# A two-helix minibinder on the STAS/SEC14 domain of a Desulfobacteraceae protein

The target was a STAS/SEC14 domain-containing protein from a Desulfobacteraceae bacterium, and the binder was a 93-residue helical minibinder.

Target sequence: MPILFTVNKDKGYFIARYVGTITEEDVLRENALFLSSGEWHPGLNALIDLREADLSAAQNSVIKRVAQYFETVLRANHANSVKTAIYAPADFPYAIARIYEVMTEQSPQTVQVYREISEAKTWLEDHLESPE

Starting binder sequence: DDDEFAIVSEYLRELLAAIRELERRTRGASEDDAFDAVAPFLDRADEILRELRAALRSRGYSTAAVRALRRLARFAVLEALEENQRRRERERQ

Folding the sequences together gives this model.
Amino acid sequence: MPILFTVNKDKGYFIARYVGTITEEDVLRENALFLSSGEWHPGLNALIDLREADLSAAQNSVIKRVAQYFETVLRANHANSVKTAIYAPADFPYAIARIYEVMTEQSPQTVQVYREISEAKTWLEDHLESPE
Amino acid sequence: DDDEFAIVSEYLRELLAAIRELERRTRGASEDDAFDAVAPFLDRADEILRELRAALRSRGYSTAAVRALRRLARFAVLEALEENQRRRERERQ
Repeated sequence: MPILFTVNKDKGYFIARYVGTITEEDVLRENALFLSSGEWHPGLNALIDLREADLSAAQNSVIKRVAQYFETVLRANHANSVKTAIYAPADFPYAIARIYEVMTEQSPQTVQVYREISEAKTWLEDHLESPE
Repeated sequence: DDDEFAIVSEYLRELLAAIRELERRTRGASEDDAFDAVAPFLDRADEILRELRAALRSRGYSTAAVRALRRLARFAVLEALEENQRRRERERQ
């Protein structure tokens, strides 16, 4: 299981920790299982933890398909303003996350990428307006 | 207004220079090297836009130009990655 999900209901977000070599199939399968598990609802924000992720399998087309998958899921579940914090301390995962951020600008999620996990958690726990 | 135009033009020139560097780094690069080129470009673009916003606000101008330049930066990233992918796909054929 290359993705470990933990729900923090008190703070209104879940954590998805990606571990090891991550493929498109892993992302789609593991997230589909979590979304159907009964632990997820469309009001939860997300913390994506990439500190142990190997994203060397990433391709432009793969990033686009993953972005489209999550847009479809969020729209089908009537999500309007989901915060997605991506924690990526290493350079290559940081680059992939910043590309994902660009690809999701029109989606019903607001993506922010952080090199420090405390900043990601602070943003997710902040009820103020999204950054411009 | 000539002052507002001059301010926006200066920051646009800086952004266009960064876009040309992004294009240079991604042209002919492996896909991984192209991805690695995007992060420093976006970090630089964020800096340019932050400075532009501050310069416009300090003079009482609208910050609408910041959104326009952000859209240009986004387009530049998407185009650079698609061109890199198309070139690599042609090379496999």

The binder approached a mixed surface of the target. Its centre was greasy and aromatic, with I63, F92, Y94, A95, I96, I99, V102 and M103. Charged residues surrounded it: K64, D91, R98, E101, E105 and E132. Two binder helices covered this site. Helix 2 placed F35 among A58, Q59, N60, I63, F92, I96 and I99, and set D43 and D46 against R98. Helix 3 ran alongside, with R74, L78 and L81 near V102, M103, E105 and I99. All structures and all judgements of binding described here were computed from modelled complexes, not measured at the bench.

## Helix 2 over F92, Y94 and A95

The first mutant carried D32P. D32 sat near the start of helix 2, where its side chain rested against the target's F92. The mutation was predicted to improve binding, and D32P was carried forward in the best design so far. P32 kept the contact with F92, and a salt bridge appeared between the binder's R70 and the target's E132. A likely reason is that uncharged proline suits an aromatic neighbour better than aspartate does.

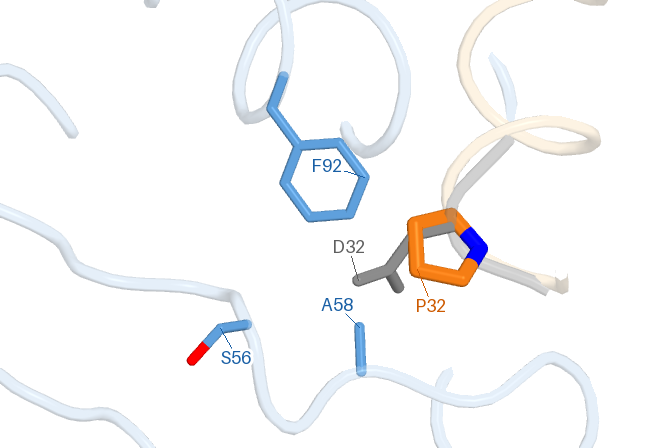
Close-up of D32P near target residues S56, A58 and F92, with the old side chain in gray, the new one in orange and the target's residues in blue. Dashes in these pictures mark polar contacts in a single prediction; the text goes by what most predictions agree on, which may be fewer bonds.

The next mutant, A39G, changed a small residue in the middle of helix 2. A39 had lain against Y94 and A95 of the target. Predicted affinity was lower, so A39 was retained. G39 made only marginal contact with the same two residues, probably because glycine has no side chain to fill the space. D43 now leaned on Y94, but the salt bridges from R53 and R70 to E132 were gone.

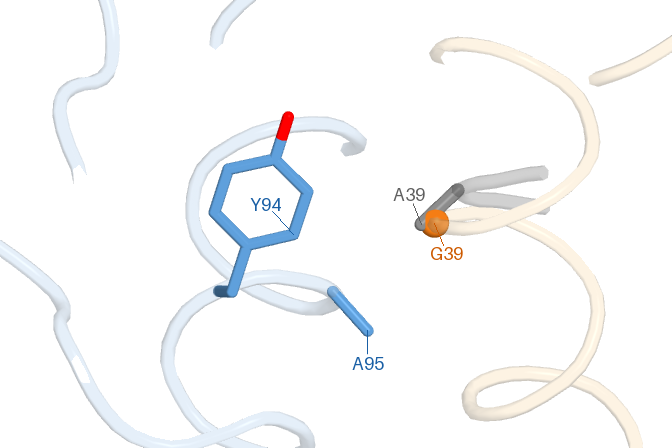
Close-up of A39G beside target residues Y94 and A95.

## Helix 3 near E132 and at its far end

R70Y altered a helix 3 residue whose arginine both lay against the target's E132 and formed a salt bridge with it. The mutant was predicted to bind worse, and R70 stayed. Y70 turned up against E105 instead, and R53 also lost its salt bridge with E132. The loss of positive charge opposite E132 may have contributed.

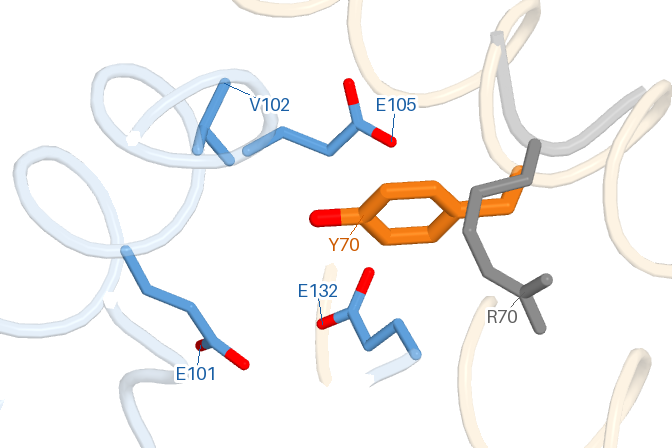
Close-up of R70Y with target residues E101, V102, E105 and E132.

R92A fell almost at the end of the chain, where R92 had no lasting contact with the target. The mutation was predicted to be harmless, with binding essentially unchanged, and it was not adopted. A92 made no lasting contact either, which fits a position outside the interface.

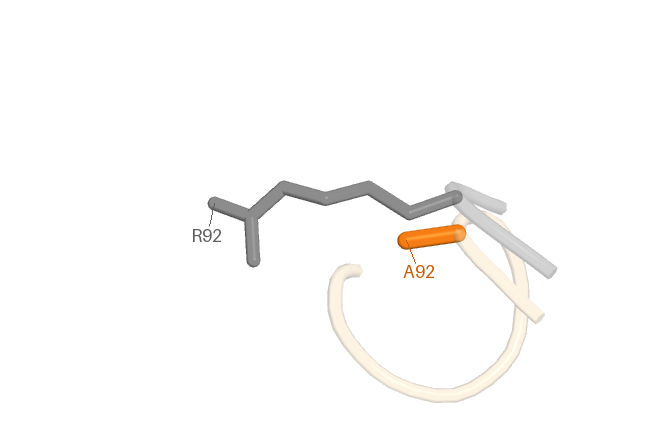
Close-up of R92A, with no target residue close enough to be drawn.

## R98, V102 and the acidic edge

D43T returned to helix 2, where D43 formed a salt bridge with the target's R98. The modelled interaction became much weaker, and D43 was kept. T43 hardly reached R98, and the salt bridge between R70 and E132 disappeared as well. Threonine carries no charge, so it probably could not replace aspartate's attraction to R98.

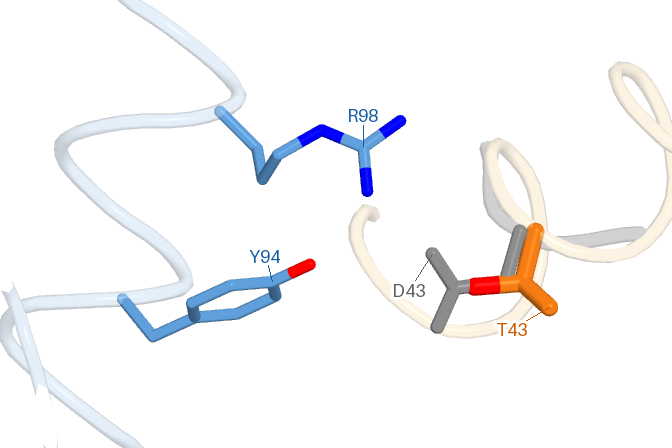
Close-up of D43T with target residues Y94 and R98.

One residue earlier, L42G removed a leucine that had covered R98 and V102 on the target. This mutation was predicted to be strongly harmful, and L42 remained in place. The model gave no dependable arrangement for the mutant, so its new contacts could not be read. The loss of a greasy side chain beside V102 is a plausible cause.

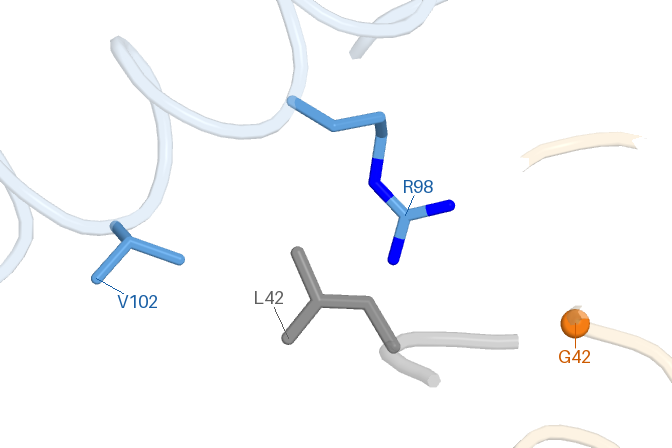
Close-up of L42G, laid onto the earlier design's pose, with target residues R98 and V102.

The double mutant R53Q/R74E changed two arginines that faced acidic target residues. R53, on helix 2, touched E132 and formed a salt bridge with it. R74, on helix 3, lay against V102 and E105 and formed a salt bridge with E105. Predicted affinity was far lower, and neither mutation was kept. Again the complex could not be placed reliably. R74E would set a negative charge near the negative E105, which could have caused repulsion, but the pair was not separated.

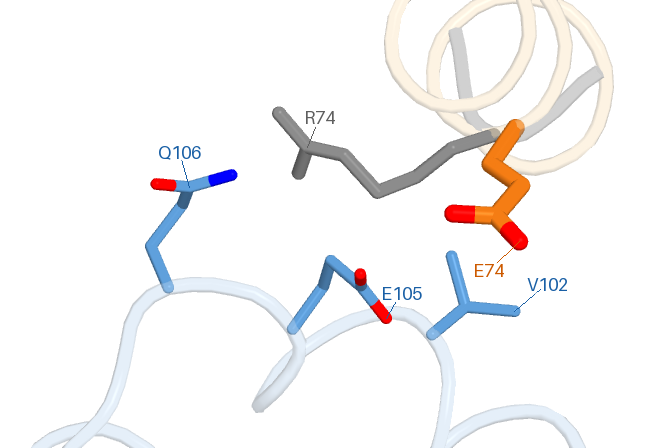
Close-up of R74E with target residues V102, E105 and Q106.

## From N60 across to E101

E31D/A39L combined two helix 2 mutations. E31 had rested on Q59 and hydrogen-bonded to the backbone of N60, while A39 lay against Y94 and A95. The pair was predicted to impair binding severely, and both original residues stayed. D31 only grazed A58 and Q59. L39 still touched Y94 and A95, but the whole binder shifted, and contacts from R53 to E132 and from V77 to V102 were lost. The bulkier leucine may have crowded this spot, although the shorter D31 could equally have been to blame.

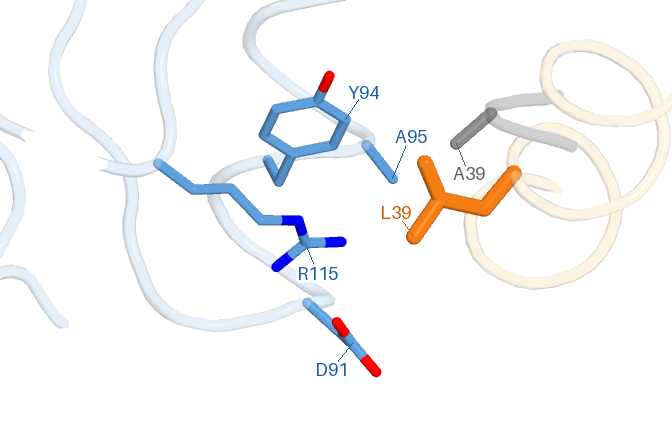
Close-up of A39L with target residues D91, Y94, A95 and R115.

R74Y tested helix 3 position 74 on its own. In the best design so far, R74 still touched V102 and E105 and held its salt bridge with E105. The mutant was predicted to bind better, so R74Y joined D32P in the best design so far. Y74 gave up the salt bridge but lay against E101, V102 and E105 and hydrogen-bonded to E101. D43 also gained contact with Y94. Tyrosine probably suited this mixed patch because it pairs an aromatic ring with a polar hydroxyl.

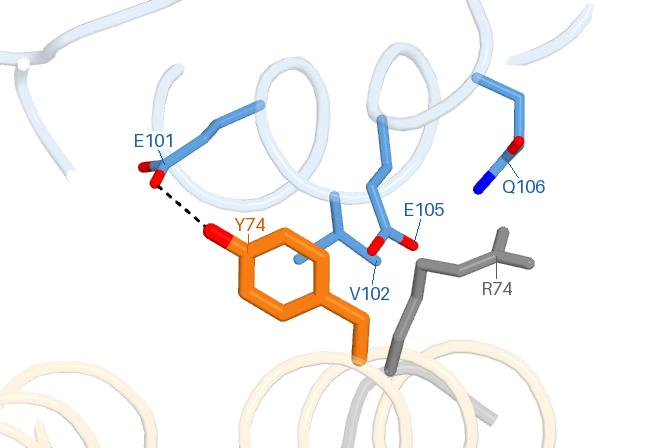
Close-up of R74Y with target residues E101, V102, E105 and Q106.

D46S/Q85L changed one residue on each helix. D46 formed a salt bridge with the target's R98, and Q85 hydrogen-bonded to N60. The modelled interaction weakened greatly, and both mutations were dropped. S46 kept a hydrogen bond to R98 but not the salt bridge, while L85 found no lasting partner. D43 also moved off Y94, and Y74 off E101. Lost polar pairing probably mattered, but the result does not show which mutation did more harm.

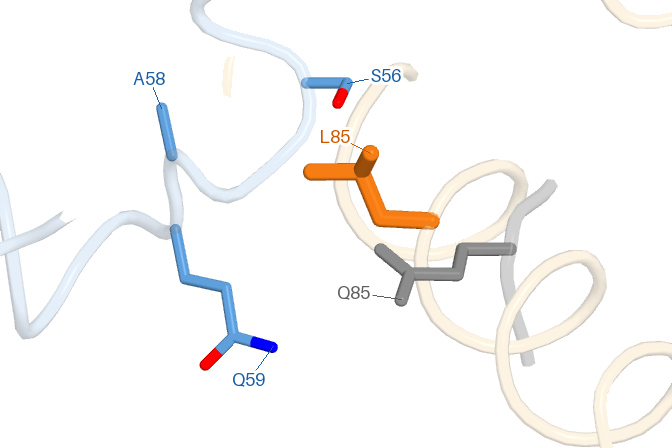
Close-up of Q85L, with the old binder laid onto the new pose, and target residues S56, A58 and Q59.

## The greasy centre around F92 and I99

F35R struck the most heavily buried contact of helix 2. F35 touched A58, Q59, N60, I63, F92, I96 and I99, more target residues than any other side chain of the binder. Predicted affinity fell sharply, and F35 was retained. No trustworthy pose emerged for R35. A charged arginine was probably a poor substitute for an aromatic ring among so many greasy neighbours.

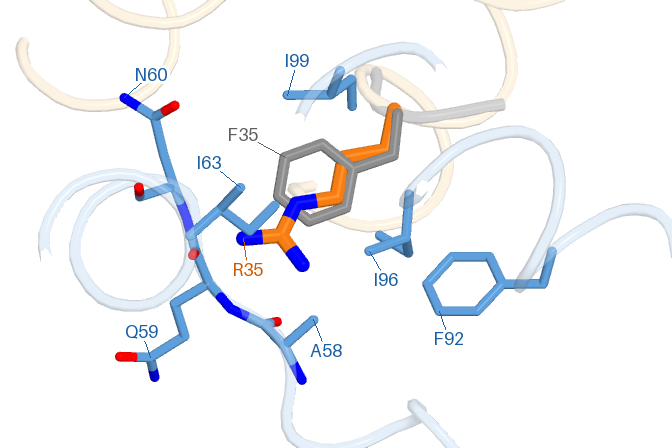
Close-up of F35R, laid onto the earlier design's pose, with target residues A58, Q59, N60, I63, F92, I96 and I99.

The mutant D36L/F75A paired a residue at the edge of this region with one on helix 3. D36 made only slight contact with F92 and A95, and F75 had no lasting contact with the target. Together the mutations were predicted to be helpful, and both entered the best design so far alongside D32P and R74Y. L36 settled against D91 and F92, A75 remained without a target contact, and Y74 lost its contact with E101. Leucine's greasy side chain probably suited F92 better than aspartate, but F75A was never tested apart from it.

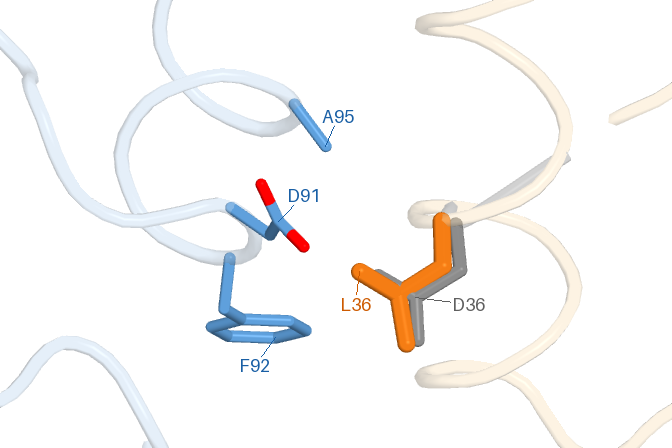
Close-up of D36L with target residues D91, F92 and A95.

## The V102 side and the E132 edge

L42Q revisited the helix 2 leucine that covered R98 and V102. The mutant was predicted to bind worse, and L42 stayed. Q42 remained against R98 and hydrogen-bonded to its backbone, but the contact with V102 was lost. The new polar contact apparently did not make up for leucine's greasy one.

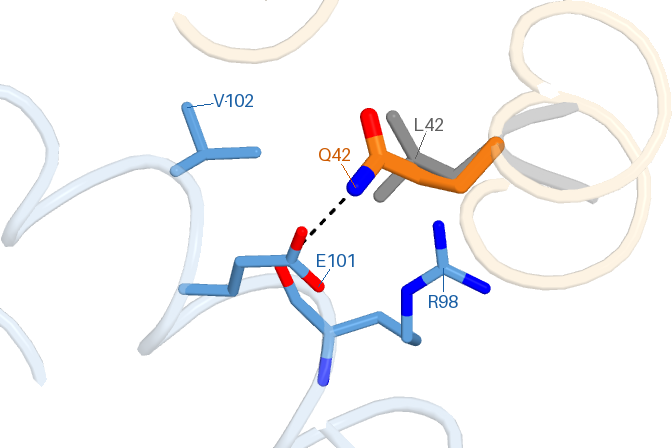
Close-up of L42Q with target residues R98, E101 and V102.

L42Q/R71Y repeated that mutation and added one on helix 3, where R71 had come only loosely near E105 and Q106. Predicted affinity was again lower than that of the best design so far, and neither mutation was adopted. Q42 made the same contacts as before, and Y71 lay against E105, while R53 and R70 both lost their salt bridges with E132. L42Q alone had already been predicted to be harmful, so the added tyrosine did not visibly rescue it. The effect of R71Y by itself remained unknown.

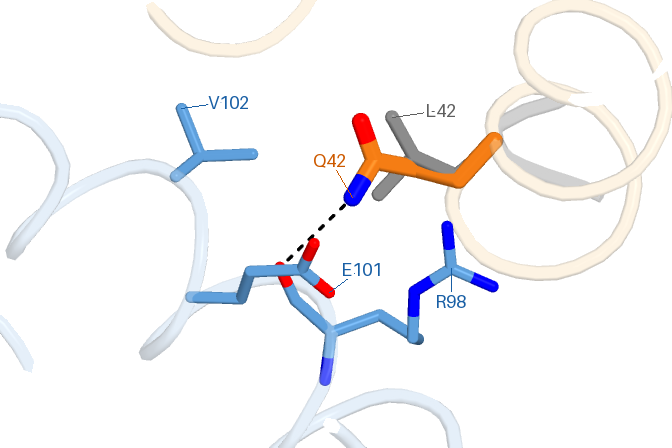
Close-up of L42Q in the L42Q/R71Y mutant, with target residues R98, E101 and V102.

L78M exchanged one greasy helix 3 residue for another. L78 had rested on V102 and M103. Predicted binding was practically unchanged, and the original leucine was kept. M78 touched the same two residues, as might be expected from a side chain of similar size and polarity. The salt bridges from R53 and R70 to E132 vanished without a visible penalty.

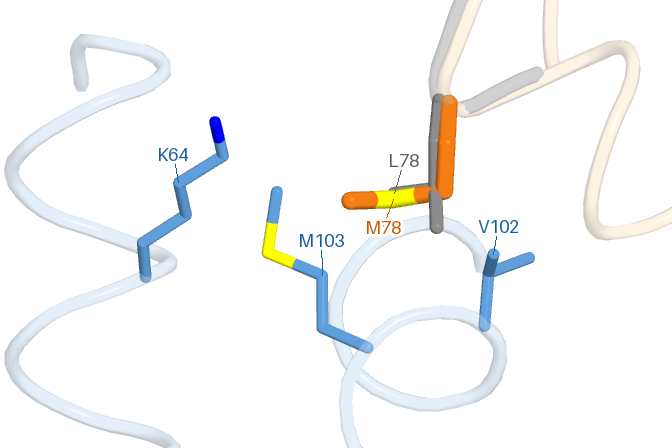
Close-up of L78M with target residues K64, V102 and M103.

L81W placed a much larger residue one turn further along helix 3, where L81 had touched I99. The mutation was predicted to be strongly harmful, and L81 was retained. W81 contacted and hydrogen-bonded to N60 but left I99. L78 lost M103, and Q85 lost its hydrogen bond to N60. Tryptophan was probably too large for the space that leucine had filled.

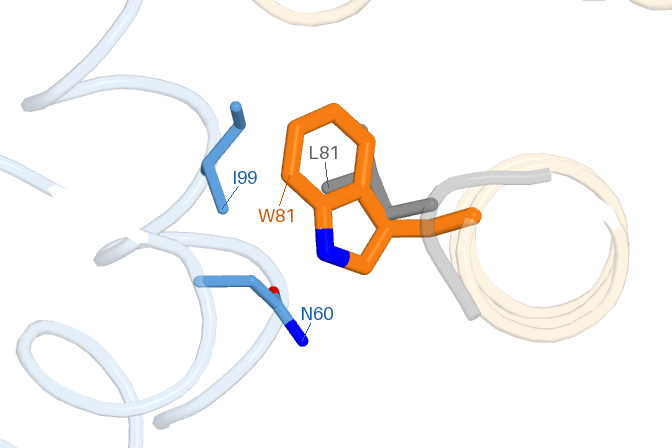
Close-up of L81W with target residues N60 and I99.

R53M removed the helix 2 arginine that formed a salt bridge with E132. The change was predicted to be neutral, and R53 stayed. M53 had no lasting target contact, and the salt bridge from R70 to E132 was lost too. These salt bridges therefore seemed to add little to the prediction, which leaves the poorer showing of R70Y only partly explained.

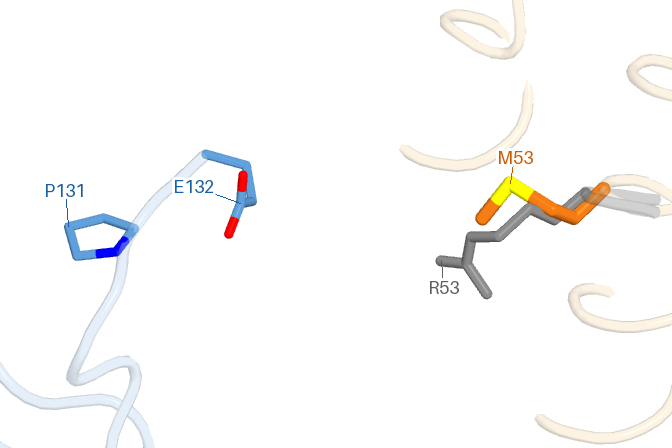
Close-up of R53M with target residues P131 and E132.

## The final interface and what the target favors

The best design overall carried D32P, D36L, R74Y and F75A, and its predicted affinity was far higher than that of the starting binder.

Final binder sequence: DDDEFAIVSEYLRELLAAIRELERRTRGASEPDAFLAVAPFLDRADEILRELRAALRSRGYSTAAVRALRRLAYAAVLEALEENQRRRERERQ

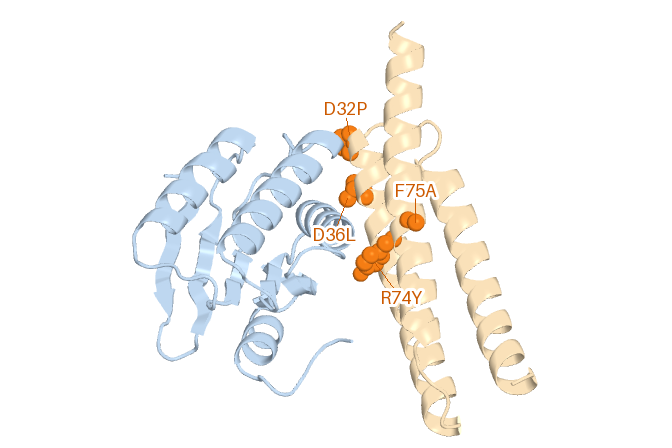
The whole final complex, with the target in pale blue, the binder in pale orange and the side chains that differ from the start as orange spheres.

The predictions favored a greasy core framed by well-placed polar groups. At binder position 35 they favored a large aromatic residue among I63, F92, I96 and I99, and a charged arginine there was predicted to be very costly. Positions 32 and 36 faced F92, where proline and leucine appeared better suited than aspartate, with the reservation that D36L was tested only with F75A. Position 42 called for a greasy side chain over V102, since both glycine and glutamine were predicted to be worse. Position 81 favored leucine against I99 over bulky tryptophan, whereas position 78 accepted either leucine or methionine.

Position 39 favored alanine: glycine was predicted to be too little, and leucine may have been too much, though it was tested only beside E31D. Opposite R98, a negative charge at position 43 was strongly favored. D46 probably helped there too, and Q85 may have served N60, but those two were changed only together. At position 74, tyrosine was favored near E101, V102 and E105. A glutamate there is best avoided, although the evidence came from a double mutant. Salt bridges to E132 looked optional, and effort was predicted to be better spent on the greasy centre and on R98.